Substitutions in a minibinder against a Fusarium cyanovirin-N domain-containing protein

The target is a cyanovirin-N domain-containing protein from Fusarium: MLSKTFFMTLLALGVSAAPLDAEVQKDNLDKRCDWNDLHGQISCGYFSVIMSFDDIKVRGDGWSEKFKIDCSREWSSLSIPRLPWTIEFHPGNACDGTNYDNMWIKYADTTLDIPSDTRCGAVGKNNVLRRCIIADKK

The starting design is a helical minibinder of 76 residues: SEIAEKFEKLKKKAFENGQEDAEELASAYLSALKMAKGDKAKFAELAESDELKELMKNSPPEVVKEVIDLYKEYMQ

Folding the sequences together gives this model.
């Protein structure tokens, strides 16, 4: 009925719409990129971070990397050879497995507040997962 | 919990096989288990979504069957 089926993208003017939000810089992409789906985005200079709380998957064009945030530390970093910069994970509430409040990540000059950034969106009801689409800055 | 371990094994297998949507599906179920904290009615509520149905549509049928079987096992 109202939008839950496609809503992860439509009512997210409060920063949870992933593929169509303005912060993904779609105006800067090559026309041949299929901006309307994840594979098109990661083929056009982006990577995705999918968060199941402190369990992270990073996905780019032709590669994936698993990462577990070290919840005994204030933040963790991940270096991936296919990315030119490290990714900082600041887990906030993700370490207790309840929500993504106070979670943020930094990649090069990009900082994303996970619950609110327009480059991030919900997957599933009540954000059982969060997914962010980030320019790889190669 | 035993069911969470089974979902973890399915997630790991999907990751090793490069099955991205299946791995994401298993991850979503694990998140729902954490959020529900043992409340099966809450877990069922969290697991029912069109987003997860889309992941199932895009996953290998044998993995979808494993997920459904684990869901049924837990919900008994």
């Amino acid at each position: 009925m109202l939008s839950k089926t496609f809503f992860m993208t439509l009512l997210a003017l409060g920063v949870s719409a992933a593929p169509l939000d303005a912060e993904v810089q779609k105006d800067n992409l090559d026309k041949r990129c299929d901006w309307n789906d994840l594979h098109g985005q990661i083929s056009c200079g982006y990577f995705s971070v999918i968060m199941s709380f402190d369990d992270i998957k990073v996905r780019g064009d032709g590669w994936s990397e698993k990462f577990k945030i070290d919840c005994s530390r204030e933040w963790s970093s991940l270096s991936i050879p296919r990315l030119p910069w490290t990714i900082e994970f600041h887990p906030g509430n993700a370490c207790d497995g309840t929500n993504y409040d106070n979670m943020w990540i930094k990649y090069a000059d990009t900082t994303l507040d996970i619950p609110s950034d327009t480059r991030c969106g919900a997957v599933g009801k009540n954000n059982v997962l969060r997914r962010c689409i980030i320019a790889d800055k190669k | 919990s035993e069911i969470a371990e089974k979902f973890e094994k399915l997630k790991k297998k999907a990751f090793e096989n490069g099955q991205e949507d299946a791995e994401e599906l298993a991850s979503a179920y694990l998140s729902a288990l954490k959020m529900a904290k043992g409340d099966k009615a809450k877990f069922a509520e969290l697991a029912e979504s069109d987003e997860l149905k889309e992941l199932m549509k895009n996953s290998p049928p044998e993995v979808v069957k494993e997920v459904i079987d684990l869901y049924k096992e837990y919900m008994q």

The site spans several strands and a loop of the target. The strands present basic K57, R59, K66 and R131 along with hydrophobic L129, and the loop runs from G124 to V128. The binder lays helix 2 across this surface, with helix 1 reaching the strands and helices 3 and 4 meeting the loop. All structures and binding outcomes here are computed predictions, not measurements. Each trial modifies the current lead, the best design so far.

Trial 1. E20→R reverses the charge of a helix 2 glutamate that rests against target R59. The model expects binding to fall. It finds no reliable placement for the variant, but an arginine beside target R59 and K57 would plausibly be repelled. The starting design remains the current lead.

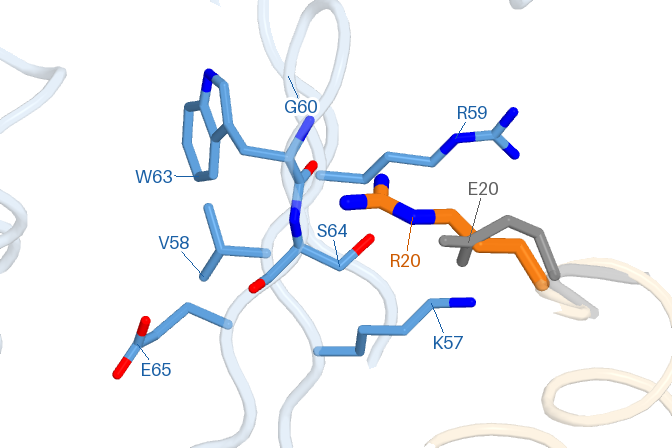
E20→R overlaid on the lead's pose near target K57, R59 and S64, with the old side chain gray, the new one orange and target residues blue. Only one of the repeated predictions is pictured each time, with dashes for its possible hydrogen bonds; some don't hold up in repeat predictions, and the text doesn't count them.

Trial 2. E24→K, one turn along helix 2, replaces a glutamate that lies against target L129 and forms a salt bridge with target R131. The variant is predicted to associate far less readily than the current lead. Its bound geometry is uncertain, though the likely cost is an attractive charge pair turned into a repulsive one.

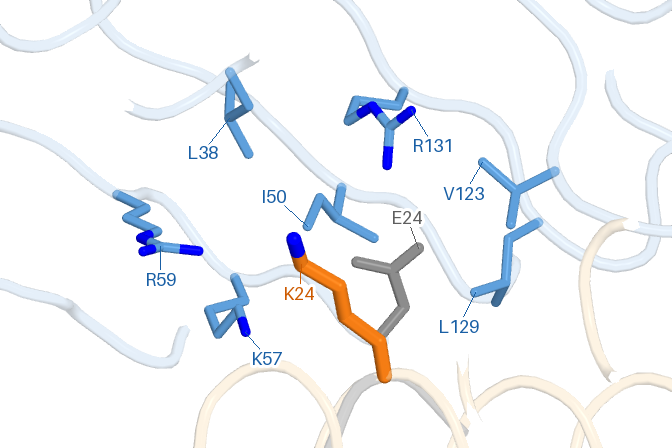
E24→K overlaid on the lead's pose, with target K57, R59, L129 and R131.

Trial 3. M35→V changes a helix 2 methionine nestled against target F53, N126 and V128. Predicted binding worsens, and no dependable complex emerges. Valine is still hydrophobic, but it is short and branches near the backbone, so it probably cannot reach the surface that methionine covers.

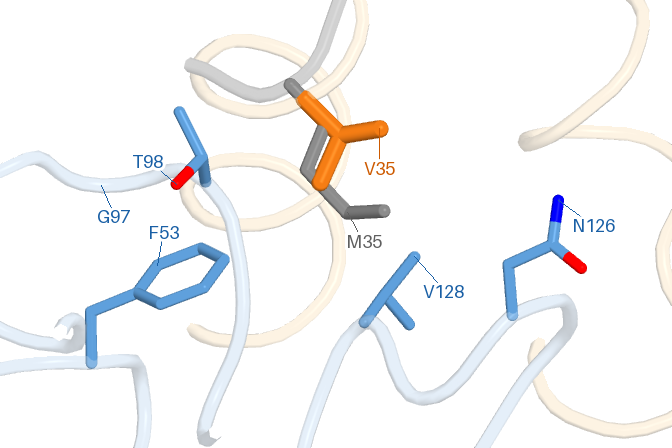
M35→V superimposed on the lead's pose beside target F53, N126 and V128.

Trial 4. K34→Y replaces a helix 2 lysine that touches target F53 and pairs with target D54 and D55. Grafting it onto the current lead greatly loosens the modelled grip. Without a trustworthy pose, I can only infer that losing the positive charge beside these aspartates, or fitting a ring there, is costly.

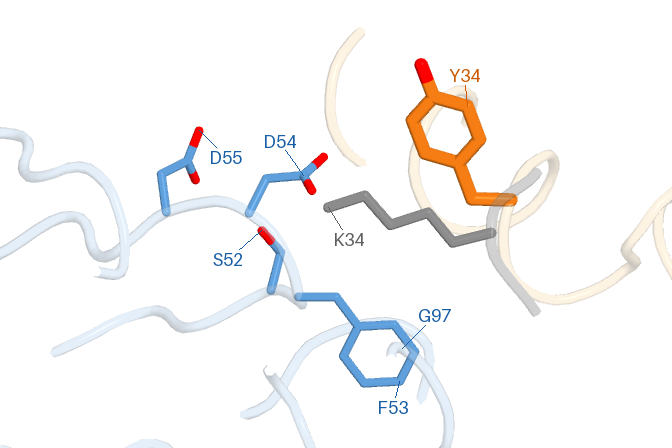
K34→Y with target F53, D54 and D55.

Trial 5. M35→L + L46→V + D50→Q alters helices 2, 3 and 4. Binder M35 and L46 both contact target N126 and V128, the methionine also reaches target F53, and binder D50 has no consistent partner. The predicted effect is a large reduction in binding, with no settled pose. Reshaping both side chains around target V128 may spoil the fit, but the substitutions cannot be judged separately.

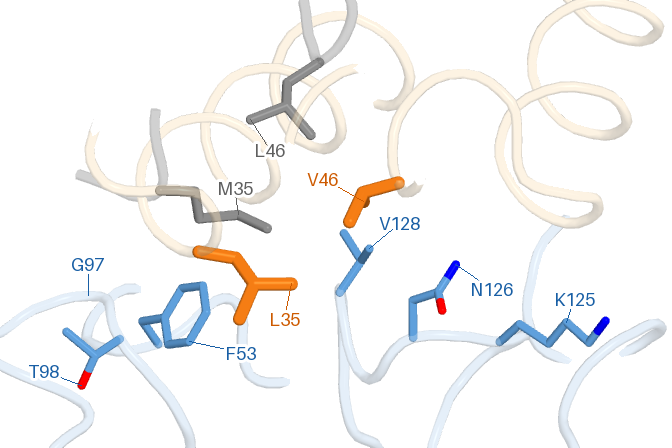
M35→L + L46→V near target F53, K125, N126 and V128.

Trial 6. F15→K exchanges the helix 1 ring that lies against target K57, S64 and K66 for a lysine. The computed verdict is much weaker binding, and the variant cannot be placed with confidence. An aromatic ring can lie along the hydrocarbon stems of lysines, whereas another lysine presumably gives up that packing and adds repulsion.

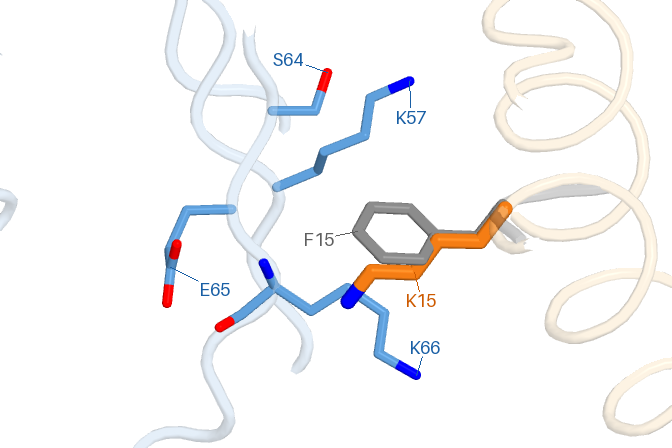
F15→K overlaid on the lead's pose among target K57, S64, E65 and K66.

Trial 7. M35→F puts an aromatic ring where the binder's methionine meets target F53, N126 and V128. The model expects binding to fall sharply and offers no reliable complex. Taken with valine, this suggests that hydrophobicity is not enough: a rigid ring may fail to follow a surface that a flexible chain can.

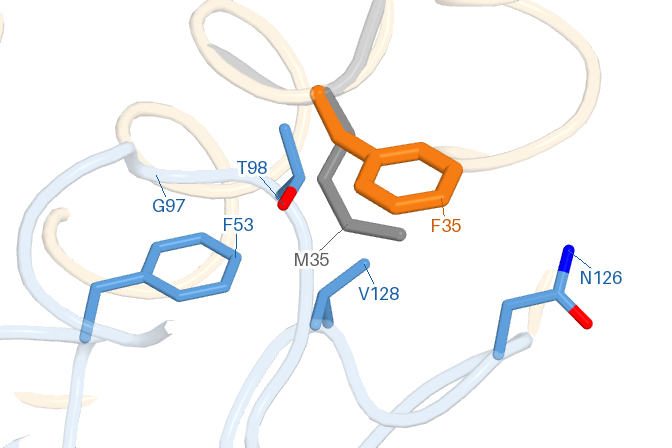
M35→F superimposed on the lead's pose, with target F53, N126 and V128.

Trial 8. E45→D shortens the helix 3 acid that forms a salt bridge with target K125. This variant is predicted to associate far more readily and becomes the current lead. Binder D45 keeps the salt bridge and adds a backbone hydrogen bond to the same lysine, while binder E24 gains contact with target I50. The shorter side chain may let helix 3 settle closer to the target loop without sacrificing the charge pair.

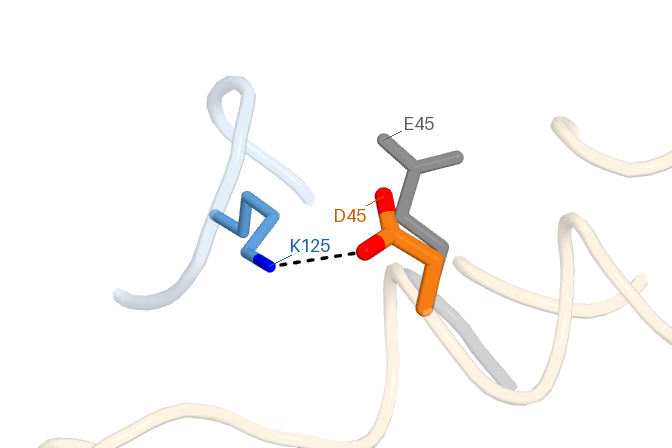
E45→D beside target K125.

Trial 9. S31→D + L46→E + S59→A changes helix 2, helix 3 and a binder loop. Binder S31 hydrogen-bonds to target S52 and the V128 backbone and touches target F53 and V128. Binder L46 lies against target N126 and V128, while binder S59 makes no lasting contact. Predicted binding worsens greatly, leaving the pose unresolved. Carboxylates around target V128 would probably be costly to strip of water, though this trial alone cannot apportion the loss.

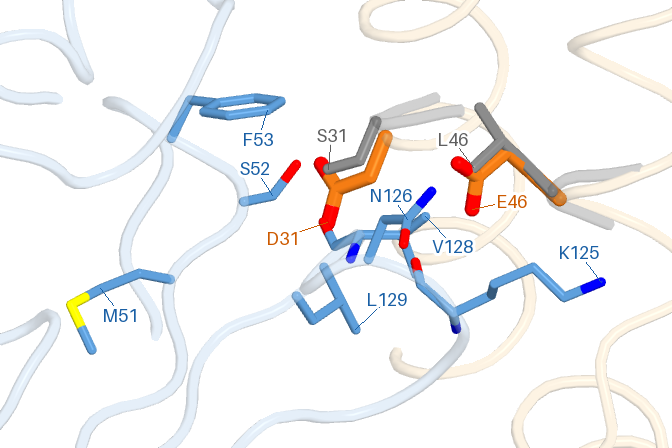
S31→D + L46→E overlaid on the lead's pose near target S52, F53, N126 and V128.

Trial 10. S31→D now stands alone, replacing the serine that bonds to target S52 and the V128 backbone. Introducing it greatly loosens the current lead's predicted grip, again with no dependable pose. This substitution is therefore sufficient for a large loss, which leaves the cost of its earlier companions unknown. Aspartate is larger than serine, charged and lacks a hydroxyl donor, and any of these could matter in so close a contact.

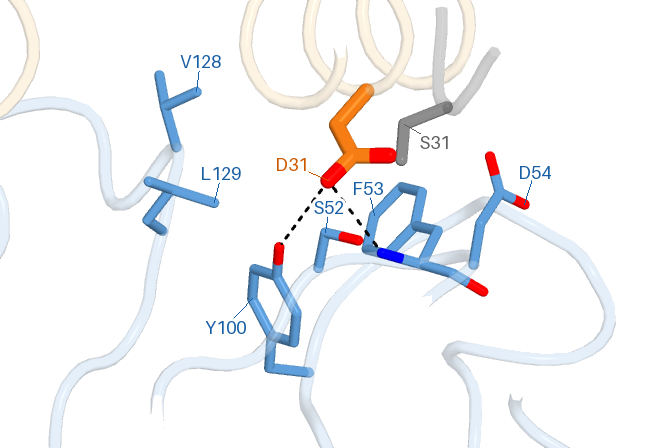
S31→D with target S52, F53, D54 and V128.

Trial 11. M35→H brings a polar ring to the binder position facing target F53, N126 and V128. Judged against the current lead, the computed effect is a large reduction in binding. No convincing complex results; histidine probably shares phenylalanine's difficulty with shape while offering less hydrophobic surface.

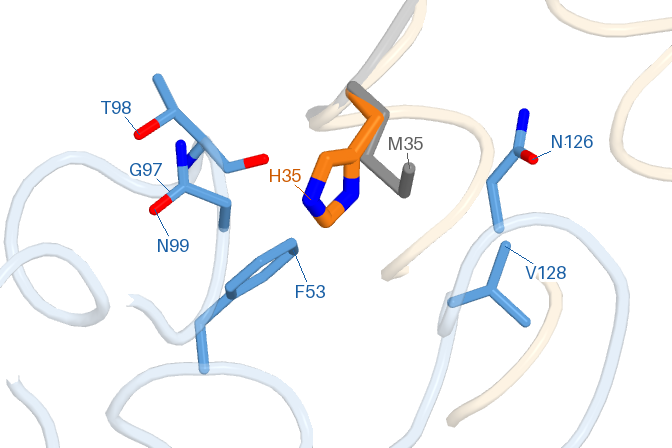
M35→H overlaid on the lead's pose beside target F53, N126 and V128.

Trial 12. M35→T sets a small hydroxyl-bearing residue against the same target F53, N126 and V128 patch. The verdict is much poorer predicted binding, with uncertain geometry. Threonine has roughly valine's shape with added polarity. All the replacements at binder position 35 fit a preference for a long, unbranched, nonpolar chain, and methionine stays.

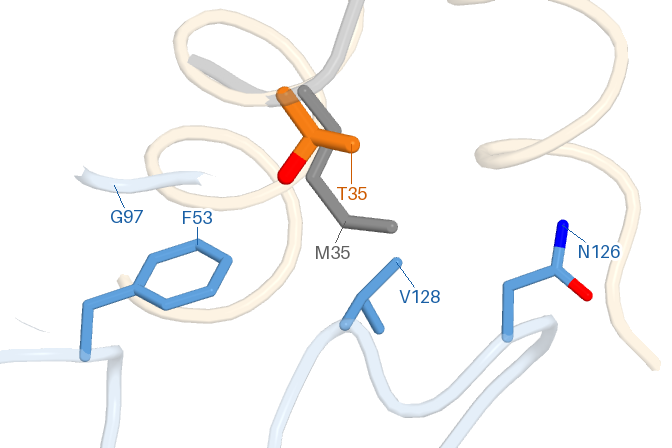
M35→T superimposed on the lead's pose, with target F53, G97, N126 and V128.

Trial 13. E20→D shortens a helix 2 acid that, in the current lead, pairs with target K57, rests on target R59 and hydrogen-bonds to target S64. The model expects binding to rise substantially, so the substitution joins E45→D in the lead. Aspartate retains those interactions and adds a salt bridge with target R59 and a backbone hydrogen bond to target K57. Binder F15 now also touches target E65, and binder E24 leaves target L129 while gaining packing and a salt bridge with target K57. Given the result with arginine, this position seems to favor negative charge held close to the helix.

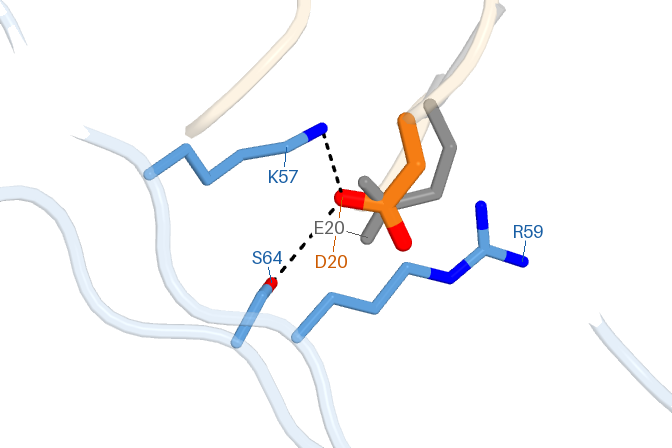
E20→D among target K57, R59 and S64.

Trial 14. F15→Y + E48→D + D50→P changes helix 1, a loop and helix 4. Binder F15 contacts target K57, S64, E65 and K66, binder E48 makes a backbone hydrogen bond to target K125, and binder D50 has no regular partner. The variant is predicted to associate far less readily. Binder D48 keeps the hydrogen bond and P50 remains without steady contact, but Y15 retains only target K66. The added hydroxyl may displace the ring, or proline may disturb helix 4; neither is tested alone.

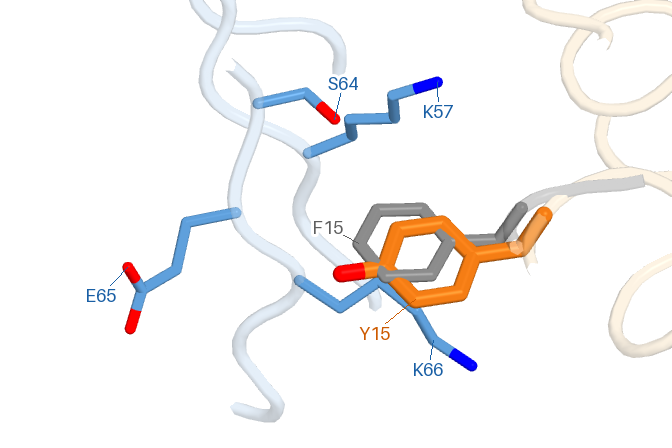
F15→Y with target K57, S64, E65 and K66.

Trial 15. E24→T + A28→L + L55→V alters helices 2 and 4. Binder E24 touches target I50 and forms salt bridges with target K57 and R131, binder A28 sits against target L129, and binder L55 grazes target V123. Modelled binding worsens severely, and no pose is secure. Loss of the acid would be consistent with trial 2, but crowding by the new leucine or the change in helix 4 could also contribute.

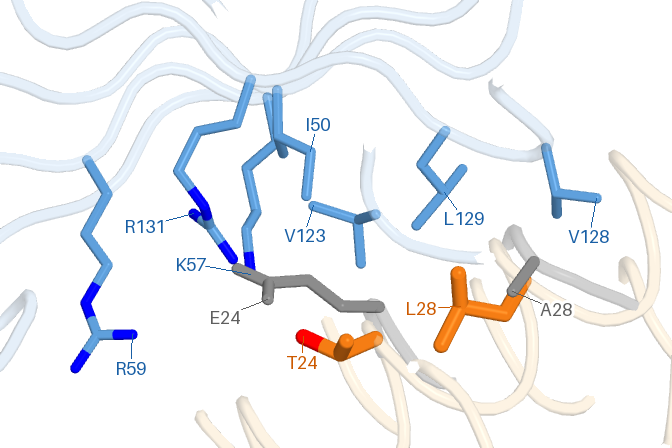
E24→T + A28→L overlaid on the lead's pose near target I50, K57, L129 and R131.

Trial 16. E23→D shortens a helix 2 glutamate that lies along target K57 and pairs with its charge. Placing it in the current lead leaves the predicted grip about the same. Aspartate preserves both the packing and the salt bridge, perhaps because the flexible lysine accommodates either length. The lead keeps E23.

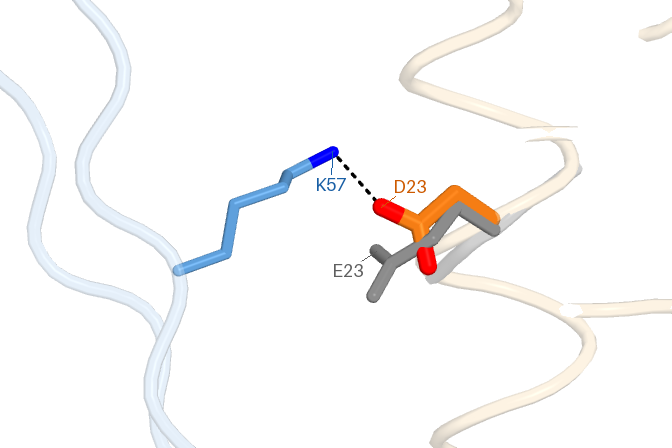
E23→D beside target K57.

Trial 17. A28→W puts an indole on helix 2 where a methyl group meets target L129. The expected effect is a large reduction in binding. Yet the tryptophan contacts target G124, V128 and L129 and hydrogen-bonds to the backbone of target V123, while binder E51 loses its contact with that valine. These contacts alone do not explain the drop. The bulky ring may hinder the seating of the surrounding helices.

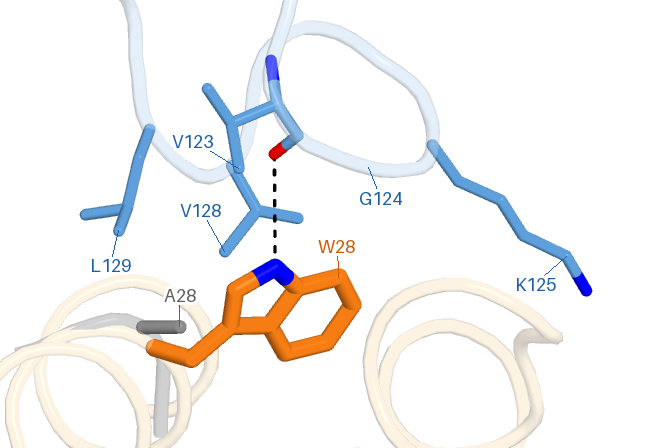
A28→W with target V123, G124, V128 and L129.

Trial 18. D20→A + A28→S + L46→N changes helices 2 and 3. Binder D20 engages target K57, R59 and S64, binder A28 meets target L129, and binder L46 covers target N126 and V128. The computed verdict is far weaker binding, without a credible pose. The variant removes a well-connected carboxylate and makes nonpolar contacts polar, so any of the substitutions could be responsible.

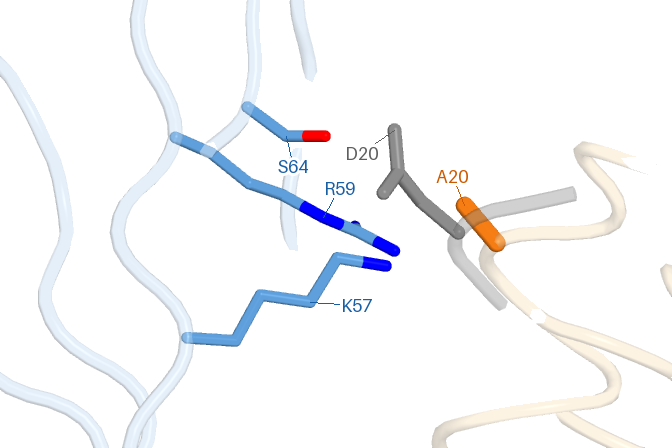
D20→A near target K57, R59 and S64.

Trial 19. A47→V + E48→D + L52→I runs from helix 3 through the loop into helix 4. Binder A47 has no persistent target contact, binder E48 makes a backbone hydrogen bond to target K125, and binder L52 just brushes target G124. The model expects binding to rise, and all three substitutions enter the current lead. Binder I52 now rests on target G124, while binder D48 only skims target K125. Elsewhere, binder L46 gains a main-chain hydrogen bond with the backbone of target K125, binder A32 meets target V128, and binder D21 hydrogen-bonds to target H39. In exchange, binder F15 loses target S64 and E65, and binder S31 loses its bond to target S52. This looks like a reseating against the target loop, for which no single substitution can take credit.

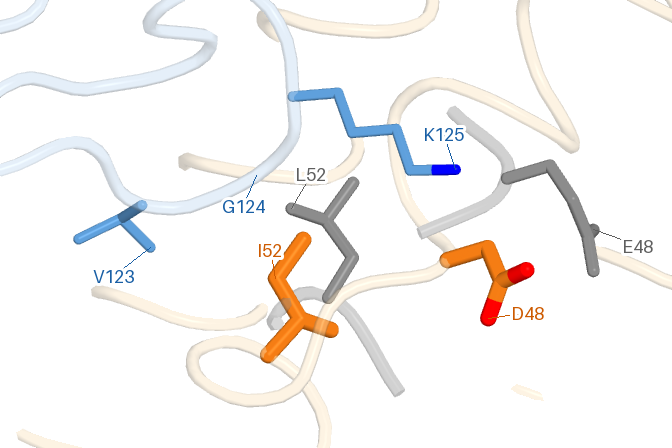
L52→I + E48→D with target V123, G124 and K125.

The best design overall carries E20→D + E45→D + A47→V + E48→D + L52→I and is predicted to bind far better than the start: SEIAEKFEKLKKKAFENGQDDAEELASAYLSALKMAKGDKAKFADLVDSDEIKELMKNSPPEVVKEVIDLYKEYMQ

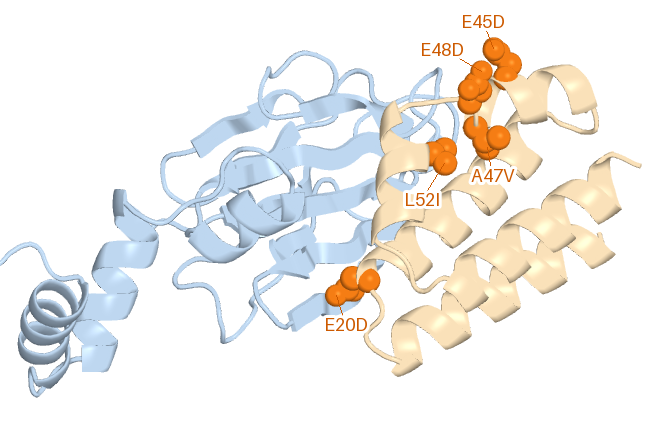
The whole final complex, with the target pale blue, the binder pale orange and side chains that differ from the start as orange spheres.

The predictions favor a binder that offers acids to the target's basic strands. In the final model, binder D20, D21, E23 and E24 share the salt bridges to target K57, R59 and R131, with binder F15 lying against target K57 and K66. At the loop, binder D45 pairs with target K125. The preferred length of the acid depends on position: aspartate is strongly favored over glutamate at binder positions 20 and 45, while either serves at 23.

Around target V128 and L129, the predictions favor a close fit from small binder residues, A28 and S31, together with flexible M35 and nonpolar L46. Binder I52 and the L46 backbone extend the contact along the target loop, although positions 46 and 52 are varied only in combinations. Binder K34 is preferred to tyrosine in the starting design, even though it is not among the final contacts.

The changes to avoid in the binder, on these predictions, are positive charge at 15, 20 or 24, a bulky ring at 28, aspartate at 31, and short branched side chains or rings at 35.